# A Minibinder on the Strands of a Priestia DUF3168 Protein

The starting design was a 66-residue minibinder that laid two helices across the strands of its target, a DUF3168 domain-containing protein from Priestia. All structures and outcomes here were computed, not measured.

Target sequence: MSIYSVVMSTLKPLGIPTFPITKRGNHETYITFFLYDDTAAFIADDKEQKTAYYVQVDVWTKDALVFTELYEKVRQTLIGAGFGRGRPSPDLYEEDTQIYHKGLRFYYVLKQ

Starting binder: GMTAAERAEDARNAKLVRTLATQAIASGSKLRMRQAQYQIGQLRSPENRRELQALVDEFKRRYINQ

Modelled complex:
């Protein structure tokens, strides 16, 4: 089971086009995500070894009216599926393309 | 000096910056370059900041300073 499939399956119920790394096609609202680190996670009282995967989940939309609601919904969906919340992400807005963007950061622990 | 936890977080953030900058260079994405530039400013290690600034400078040479 890969971290990519965990993210895809977790976000599927939202019905928003979701792509690893780079979107395909033209969309006014979409999600991308990528892995930027993985580290061994160990449980001291147990022989099981686990890996913590660090991901950025990007929410993109041309619709200013739904932007905050949208990324909060994405955040809550990932938290509800057991993702741990990372550091607060910077807010970046690109005026010249009129697309709103929020980068959300999470980690997820998978059994090896 | 940084604690061990702060060093680990800074290393993770440096990997994030490298990923963003690499994506920017590969695709010509100015938004990813700006994300990388912002995150460089948040790094605690001067060595990490200098190393990763070189990637943003490469983006500028390739896509802006032609």
């Amino acid at each position: 089971m890969s971290i990519y499939s965990v993210v895809m399956s977790t976000l599927k119920p939202l019905g928003i086009p979701t792509f690893p790394i780079t979107k395909r096609g033209n969309h006014e609202t979409y999600i991308t995500f990528f892995l930027y680190d993985d580290t061994a996670a160990f449980i001291a009282d147990d022989k099981e070894q686990k890996t913590a995967y660090y991901v950025q989940v990007d929410v993109w939309t041309k619709d200013a009216l739904v932007f905050t609601e949208l990324y909060e919904k994405v955040r809550q969906t990932l938290i509800g599926a057991g993702f741990g919340r990372g550091r607060p992400s910077p807010d970046l807005y690109e005026e010249d393309t009129q697309i709103y963007h929020k980068g959300l950061r999470f980690y997820y622990v998978l059994k090896q | 000096g940084m604690t061990a936890a702060e060093r680990a977080e800074d290393a993770r953030n440096a990997k994030l910056v490298r990923t963003l900058a690499t994506q920017a260079i590969a695709s010509g994405s100015k938004l990813r370059m700006r994300q990388a530039q912002y995150q460089i400013g948040q790094l605690r290690s001067p060595e990490n900041r200098r190393e990763l600034q070189a990637l943003v400078d490469e983006f500028k040479r390739r896509y802006i300073n032609q």

On the binder's first helix, Leu16, Thr19, Leu20 and Gln23 gathered around target Phe34, while Lys15 formed a salt bridge with target Asp37. On the second, Leu31 rested against target Trp60, Arg32 paired with target Asp58, and Gln35 and Gln39 made hydrogen bonds. Each variant was built from and compared with the best design so far, which we'll call the reference.

## Across the two helices

We begin with lysine in place of binder Arg34, which only grazed target Leu92 and Glu94. The substitution was predicted to be harmless, but brought no gain and was not kept. The lysine found no lasting partner, suggesting that this side chain contributed little in the starting design.

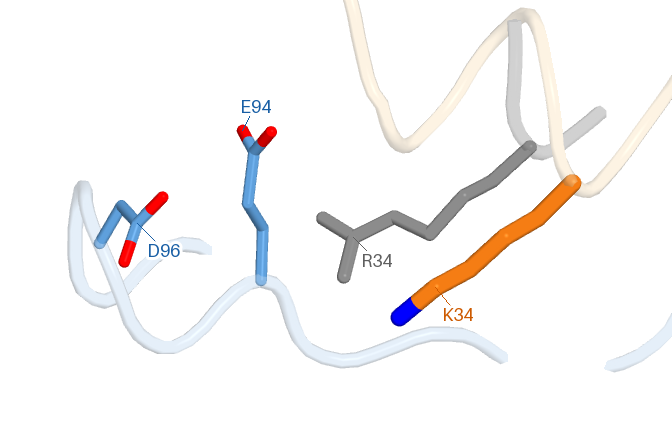
Lysine (orange) in place of binder Arg34 (gray), with target Glu94 and Asp96 (blue). Dashes in these pictures mark polar contacts in a single prediction; the discussion ignores those that don't recur across predictions.

Next came tyrosine in place of binder Glu9, glycine in place of Leu16 and lysine in place of Gln35. Glu9 had brushed target Arg87, and Leu16 had nestled against target Phe34, Tyr36 and Arg105. Gln35 had touched target Leu92 and hydrogen-bonded to target His101. This variant ranked far lower, and could not be placed reliably on the target. Glycine removes a packing side chain and tends to loosen helices, but any of the three changes could have been responsible.

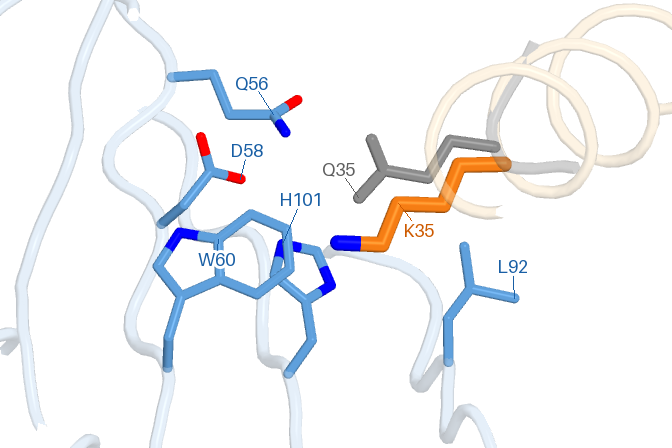
Lysine in place of binder Gln35, overlaid on the reference pose near target Gln56, Asp58 and His101.

What about methionine in place of binder Leu31, which lay against target Trp60, Glu94 and His101? Predicted affinity was essentially unchanged, so leucine stayed. Methionine preserved those contacts and added target Leu92, apparently serving as an equivalent hydrophobic filler.

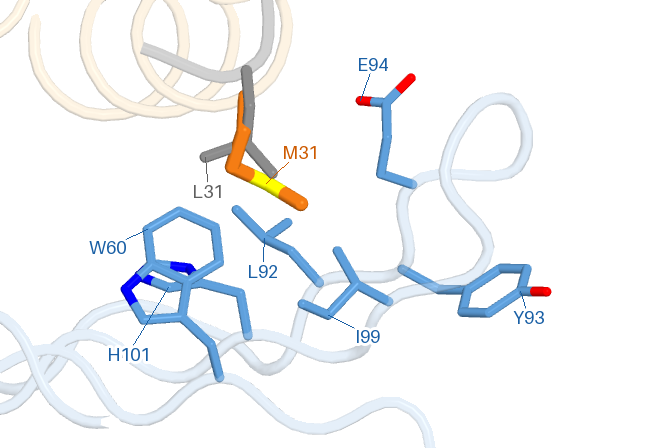
Methionine in place of binder Leu31, with target Trp60, Leu92, Glu94 and His101.

Another variant carried valine in place of binder Leu20, glutamate in place of Arg34 and histidine in place of Tyr38. On the target, the leucine had met Phe34, the arginine had skimmed Leu92 and Glu94, and the tyrosine had covered Pro90. The calculation strongly disfavored the combination and gave no dependable pose. Smaller packing groups, or a new acid near target Glu94, might have contributed.

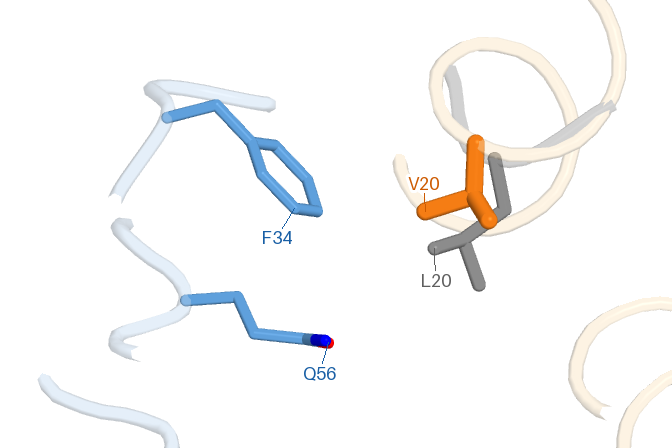
Valine in place of binder Leu20, overlaid on the reference pose near target Phe34 and Gln56.

Then came tryptophan in place of binder Leu20, histidine in place of Arg34 and serine in place of Gln35. The originals had, respectively, leaned on target Phe34, grazed target Glu94 and hydrogen-bonded to target His101. These substitutions were expected to reduce affinity sharply. With the binder's placement uncertain, we can only guess that tryptophan was too bulky or serine too short.

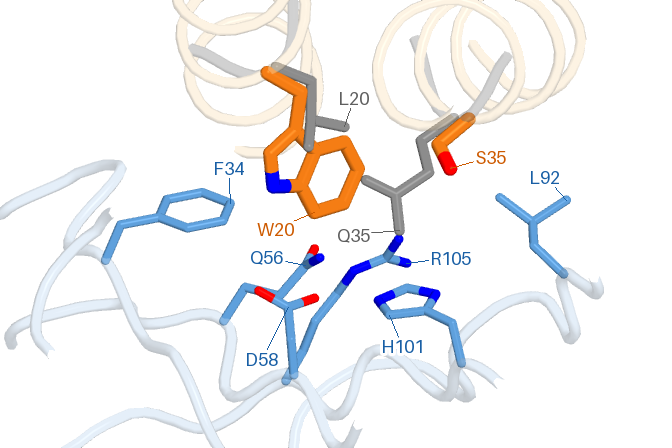
Serine in place of binder Gln35 and tryptophan in place of Leu20, overlaid on the reference pose near target Phe34 and His101.

## Around target Phe34

Consider phenylalanine in place of both binder Lys15 and Leu20, with arginine in place of Gln42. Lys15 had paired with target Asp37, Leu20 had touched target Phe34, and Gln42 had just reached target Arg87. The set was predicted to be very harmful. The binder shifted: Phe15 lacked the salt bridge and merely brushed target Leu35, Phe20 still met target Phe34, and Arg42 had no stable partner. Contacts were also lost at target Tyr54, Trp60 and Arg105. New ones, including a salt bridge from binder Arg12 to target Asp37, apparently failed to compensate.

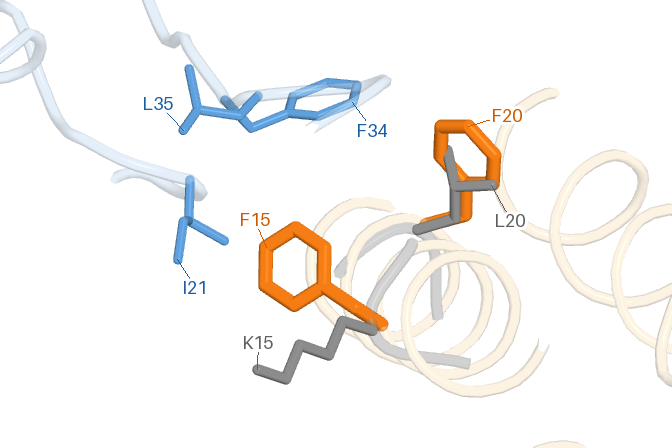
Phenylalanine in place of binder Lys15 and Leu20, with the old binder overlaid on the new pose near target Ile21, Phe34 and Leu35.

The following variant had tyrosine in place of binder Leu16, the neighbor of target Phe34, Tyr36 and Arg105. It ranked about level with the reference and was set aside. Tyrosine kept those neighbors and hydrogen-bonded to target Gln56, while binder Arg12 gained a salt bridge to target Asp37. However, binder Leu20 left target Phe34, and binder Gln39 lost its hydrogen bond to target Arg105. Gains and losses may have canceled.

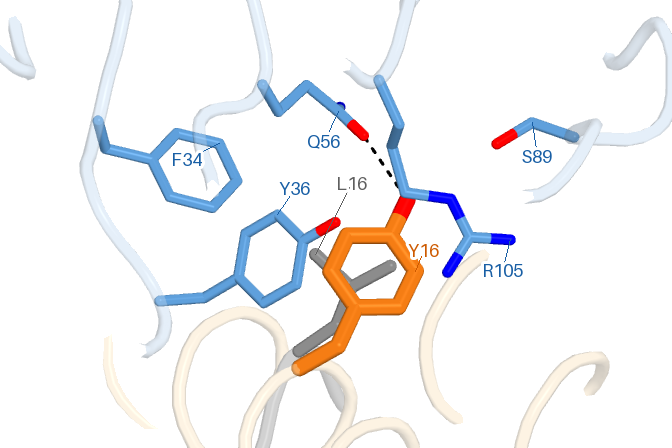
Tyrosine in place of binder Leu16, with target Phe34, Tyr36, Gln56 and Arg105.

One helical turn along came asparagine in place of binder Thr19, which had rested on target Phe34. This alone was predicted to diminish binding greatly. No trustworthy pose emerged, but threonine's methyl group may have offered the aromatic ring a nonpolar surface that asparagine's amide could not.

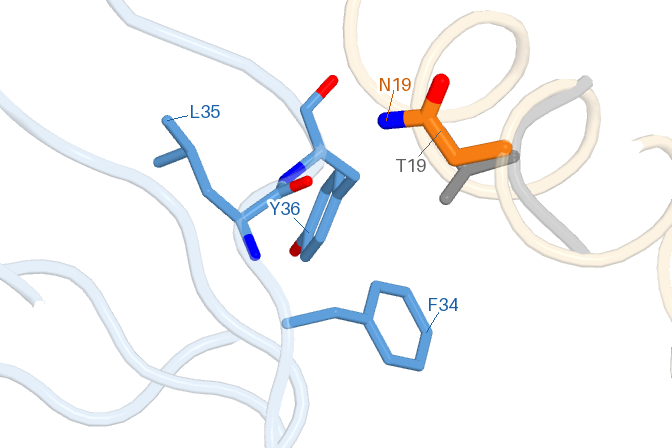
Asparagine in place of binder Thr19, overlaid on the reference pose near target Phe34, Leu35 and Tyr36.

## Around target Gln56 and Arg105

Now take glutamate in place of binder Gln35, whose partners were target Leu92 and His101. The calculation strongly favored this variant, and it became the reference. Glu35 formed a salt bridge with target Arg105, hydrogen-bonded to target Gln56 and His101, and touched target Ser89. Nearby, binder Arg32 settled against target Trp60, and binder Arg34 hydrogen-bonded to the backbone of target Tyr93. Glutamate has nearly glutamine's shape, so its charge probably made the difference, with attraction to target Arg105 outweighing repulsion from nearby target Asp58.

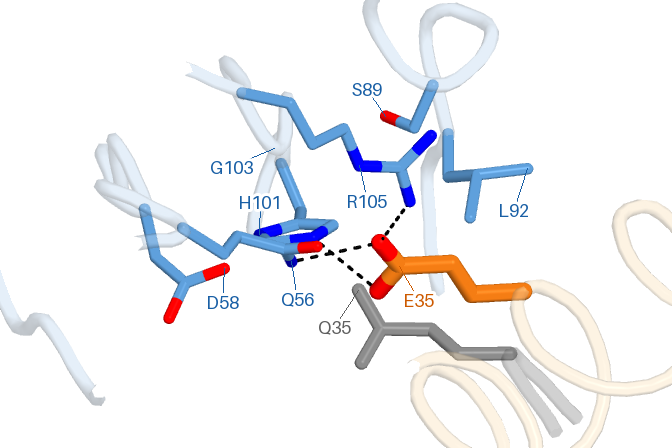
Glutamate in place of binder Gln35, with target Gln56, Asp58, His101 and Arg105.

With Glu35 carried forward, the next substitution was phenylalanine in place of binder Leu16, still against target Phe34, Tyr36 and Arg105. Little change in affinity was expected, and leucine remained. The ring held those contacts and reached target Gln56, and binder Arg12 paired with target Asp37, but binder Glu35 lost its salt bridge. As with tyrosine, an aromatic ring seemed to fit at the expense of a neighboring interaction with target Arg105.

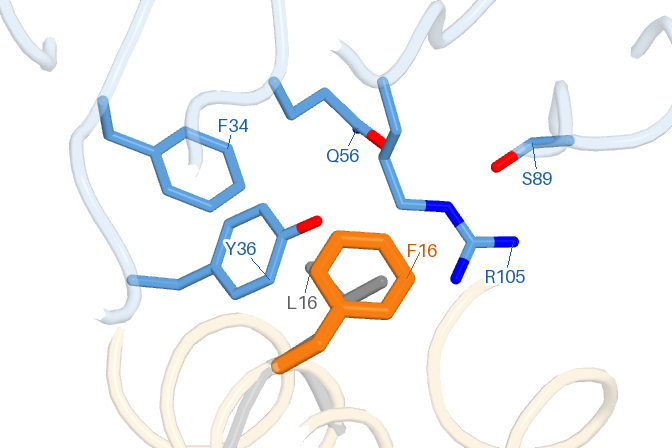
Phenylalanine in place of binder Leu16, with target Phe34, Tyr36, Gln56 and Arg105.

## Target Trp60 and its surroundings

One variant combined tyrosine in place of binder Thr19, lysine in place of Leu31 and methionine in place of Arg34. On the target, the threonine had touched Phe34, the leucine had lain against Trp60, Leu92, Tyr93 and Glu94, and the arginine had bonded to the Tyr93 backbone. It ranked much lower, without a credible pose. Putting a charge at position 31 may have hurt, though its share could not be separated.

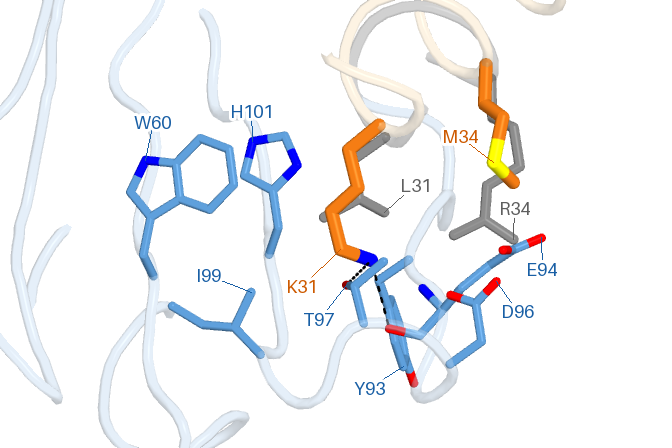
Lysine in place of binder Leu31 and methionine in place of Arg34, with target Trp60, Tyr93 and Glu94.

Next were glutamate in place of binder Leu16, tyrosine in place of Leu31 and methionine in place of Gln39. The leucines had occupied the patches around target Phe34 and Trp60, while the glutamine had hydrogen-bonded to target Arg105. Predicted binding diminished steeply, and the binder's position was unresolved. Burying an acid against target Phe34 and Tyr36 was one plausible cost.

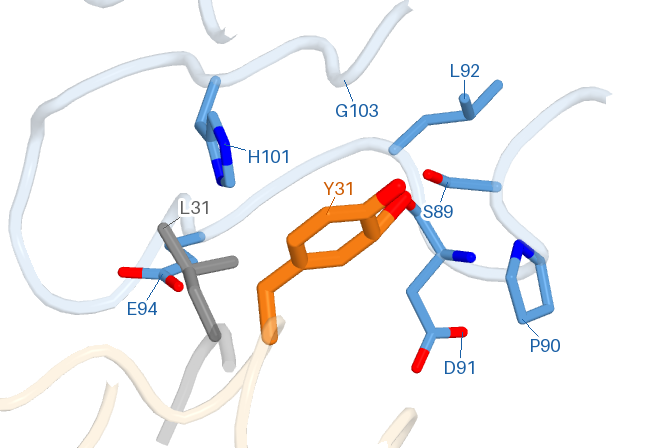
Tyrosine in place of binder Leu31, with target Leu92, Glu94 and His101.

Another set put asparagine in place of binder Thr19, glutamate in place of Arg32 and isoleucine in place of Gln39. Their target partners had been Phe34 for the threonine, Asp58 and Trp60 for the arginine, and Arg105 for the glutamine. This was heavily disfavored by the calculation, and no reliable arrangement appeared. Asparagine had already ranked poorly alone, and an acid facing target Asp58 probably added repulsion.

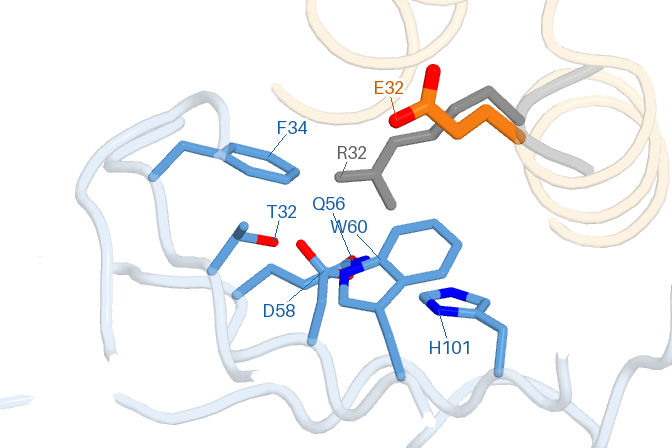
Glutamate in place of binder Arg32, overlaid on the reference pose near target Asp58 and Trp60.

What about serine in place of binder Arg12, lysine in place of Arg32 and phenylalanine in place of Tyr38? Arg12 had lain along target Asp37 and Tyr54, Arg32 had engaged target Asp58 and Trp60, and Tyr38 had covered target Pro90. Together they were expected to reduce affinity substantially. Ser12 hydrogen-bonded to target Asp37 but no longer reached target Tyr54. Lys32 retained target Trp60 without the salt bridge, and Phe38 stayed on target Pro90. The lost contacts cast suspicion on the arginine replacements, without isolating either.

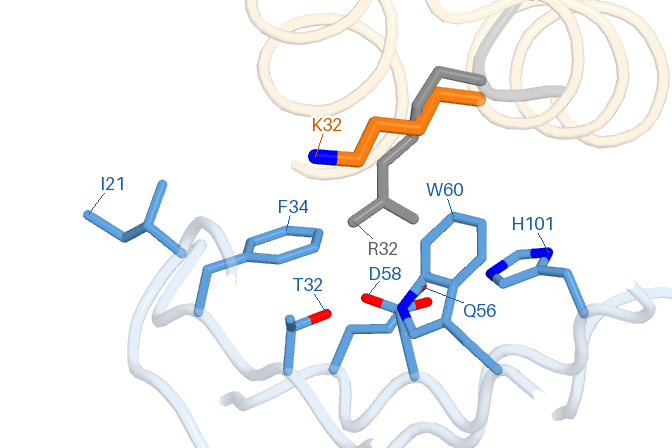
Lysine in place of binder Arg32, with target Asp58 and Trp60.

Then came arginine in place of binder Leu31, which had contacted target Trp60, Leu92, Tyr93 and Glu94. This was predicted to be harmful. Arg31 lay against target Trp60, Glu94 and His101, but its neighbors rearranged. Binder Arg32 left target Trp60, and binder Arg34 traded its backbone hydrogen bond for a salt bridge with target Glu94. Since methionine had been tolerated, the site seemed to prefer an uncharged, hydrophobic chain.

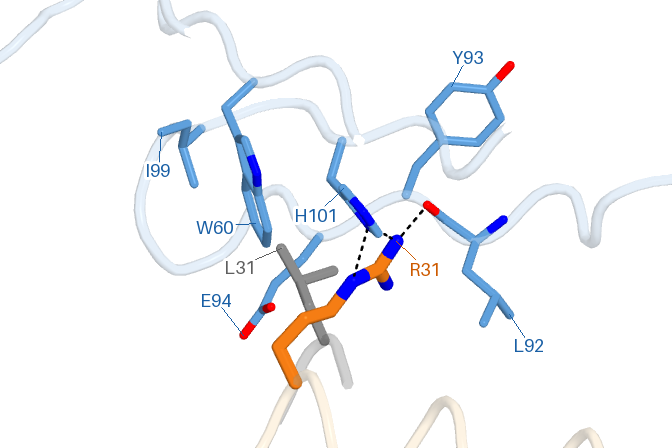
Arginine in place of binder Leu31, with target Trp60, Glu94 and His101.

## Target Tyr36 and the Arg87 loop

Now consider threonine in place of binder Val17, histidine in place of Thr19 and glutamate in place of Gln39. Val17 had no persistent target contact, Thr19 had touched target Phe34, and Gln39 had hydrogen-bonded to target Arg105. The combination was expected to enhance affinity and became the reference. Glu39 formed salt bridges with target Arg87 and Arg105, His19 lay against target Phe34 and Tyr36, and Thr17 stayed out of contact. Binder Leu16, Glu35 and Gln42 gained contacts with target Gln56, Leu92 and Arg87, respectively, while binder Leu31 left target Trp60. Charge pairing and histidine's ring surface were both plausible contributors, but neither was tested alone.

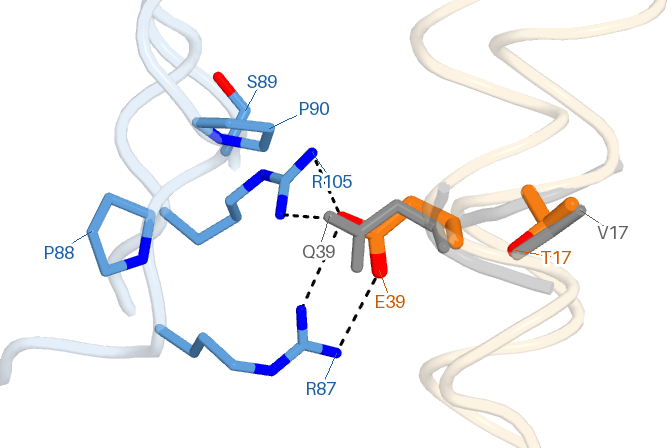
Glutamate in place of binder Gln39 and threonine in place of Val17, with target Arg87 and Arg105.

## The whole interface

That variant was the best overall and ranked far higher than the start, carrying Thr17, His19, Glu35 and Glu39.

Final binder: GMTAAERAEDARNAKLTRHLATQAIASGSKLRMREAQYEIGQLRSPENRRELQALVDEFKRRYINQ

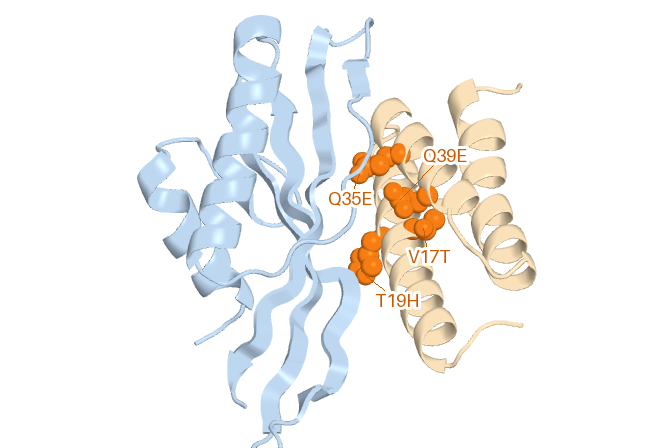
The final complex, with the target pale blue, the binder pale orange and side chains that differ from the start as orange spheres.

So what did this target want? The predictions favored acidic binder side chains facing its arginines, most clearly Glu35 toward target Arg105, and probably Glu39 toward target Arg87 and Arg105. They also favored covering target Phe34 and Tyr36. Leucine or an aromatic ring served at binder position 16, threonine or histidine at 19, and leucine remained at 20. Across the interface, binder position 31 suited leucine or methionine.

The favored designs also retained binder Arg12 and Lys15 by target Asp37, Arg32 by target Asp58, and Tyr38 on target Pro90, although these were changed only in combinations. The clearest things to avoid were asparagine at binder position 19 and arginine at 31. More tentatively, the predictions argued against glycine or an acid at 16, lysine or serine at 35, and giving up the salt bridge at 32.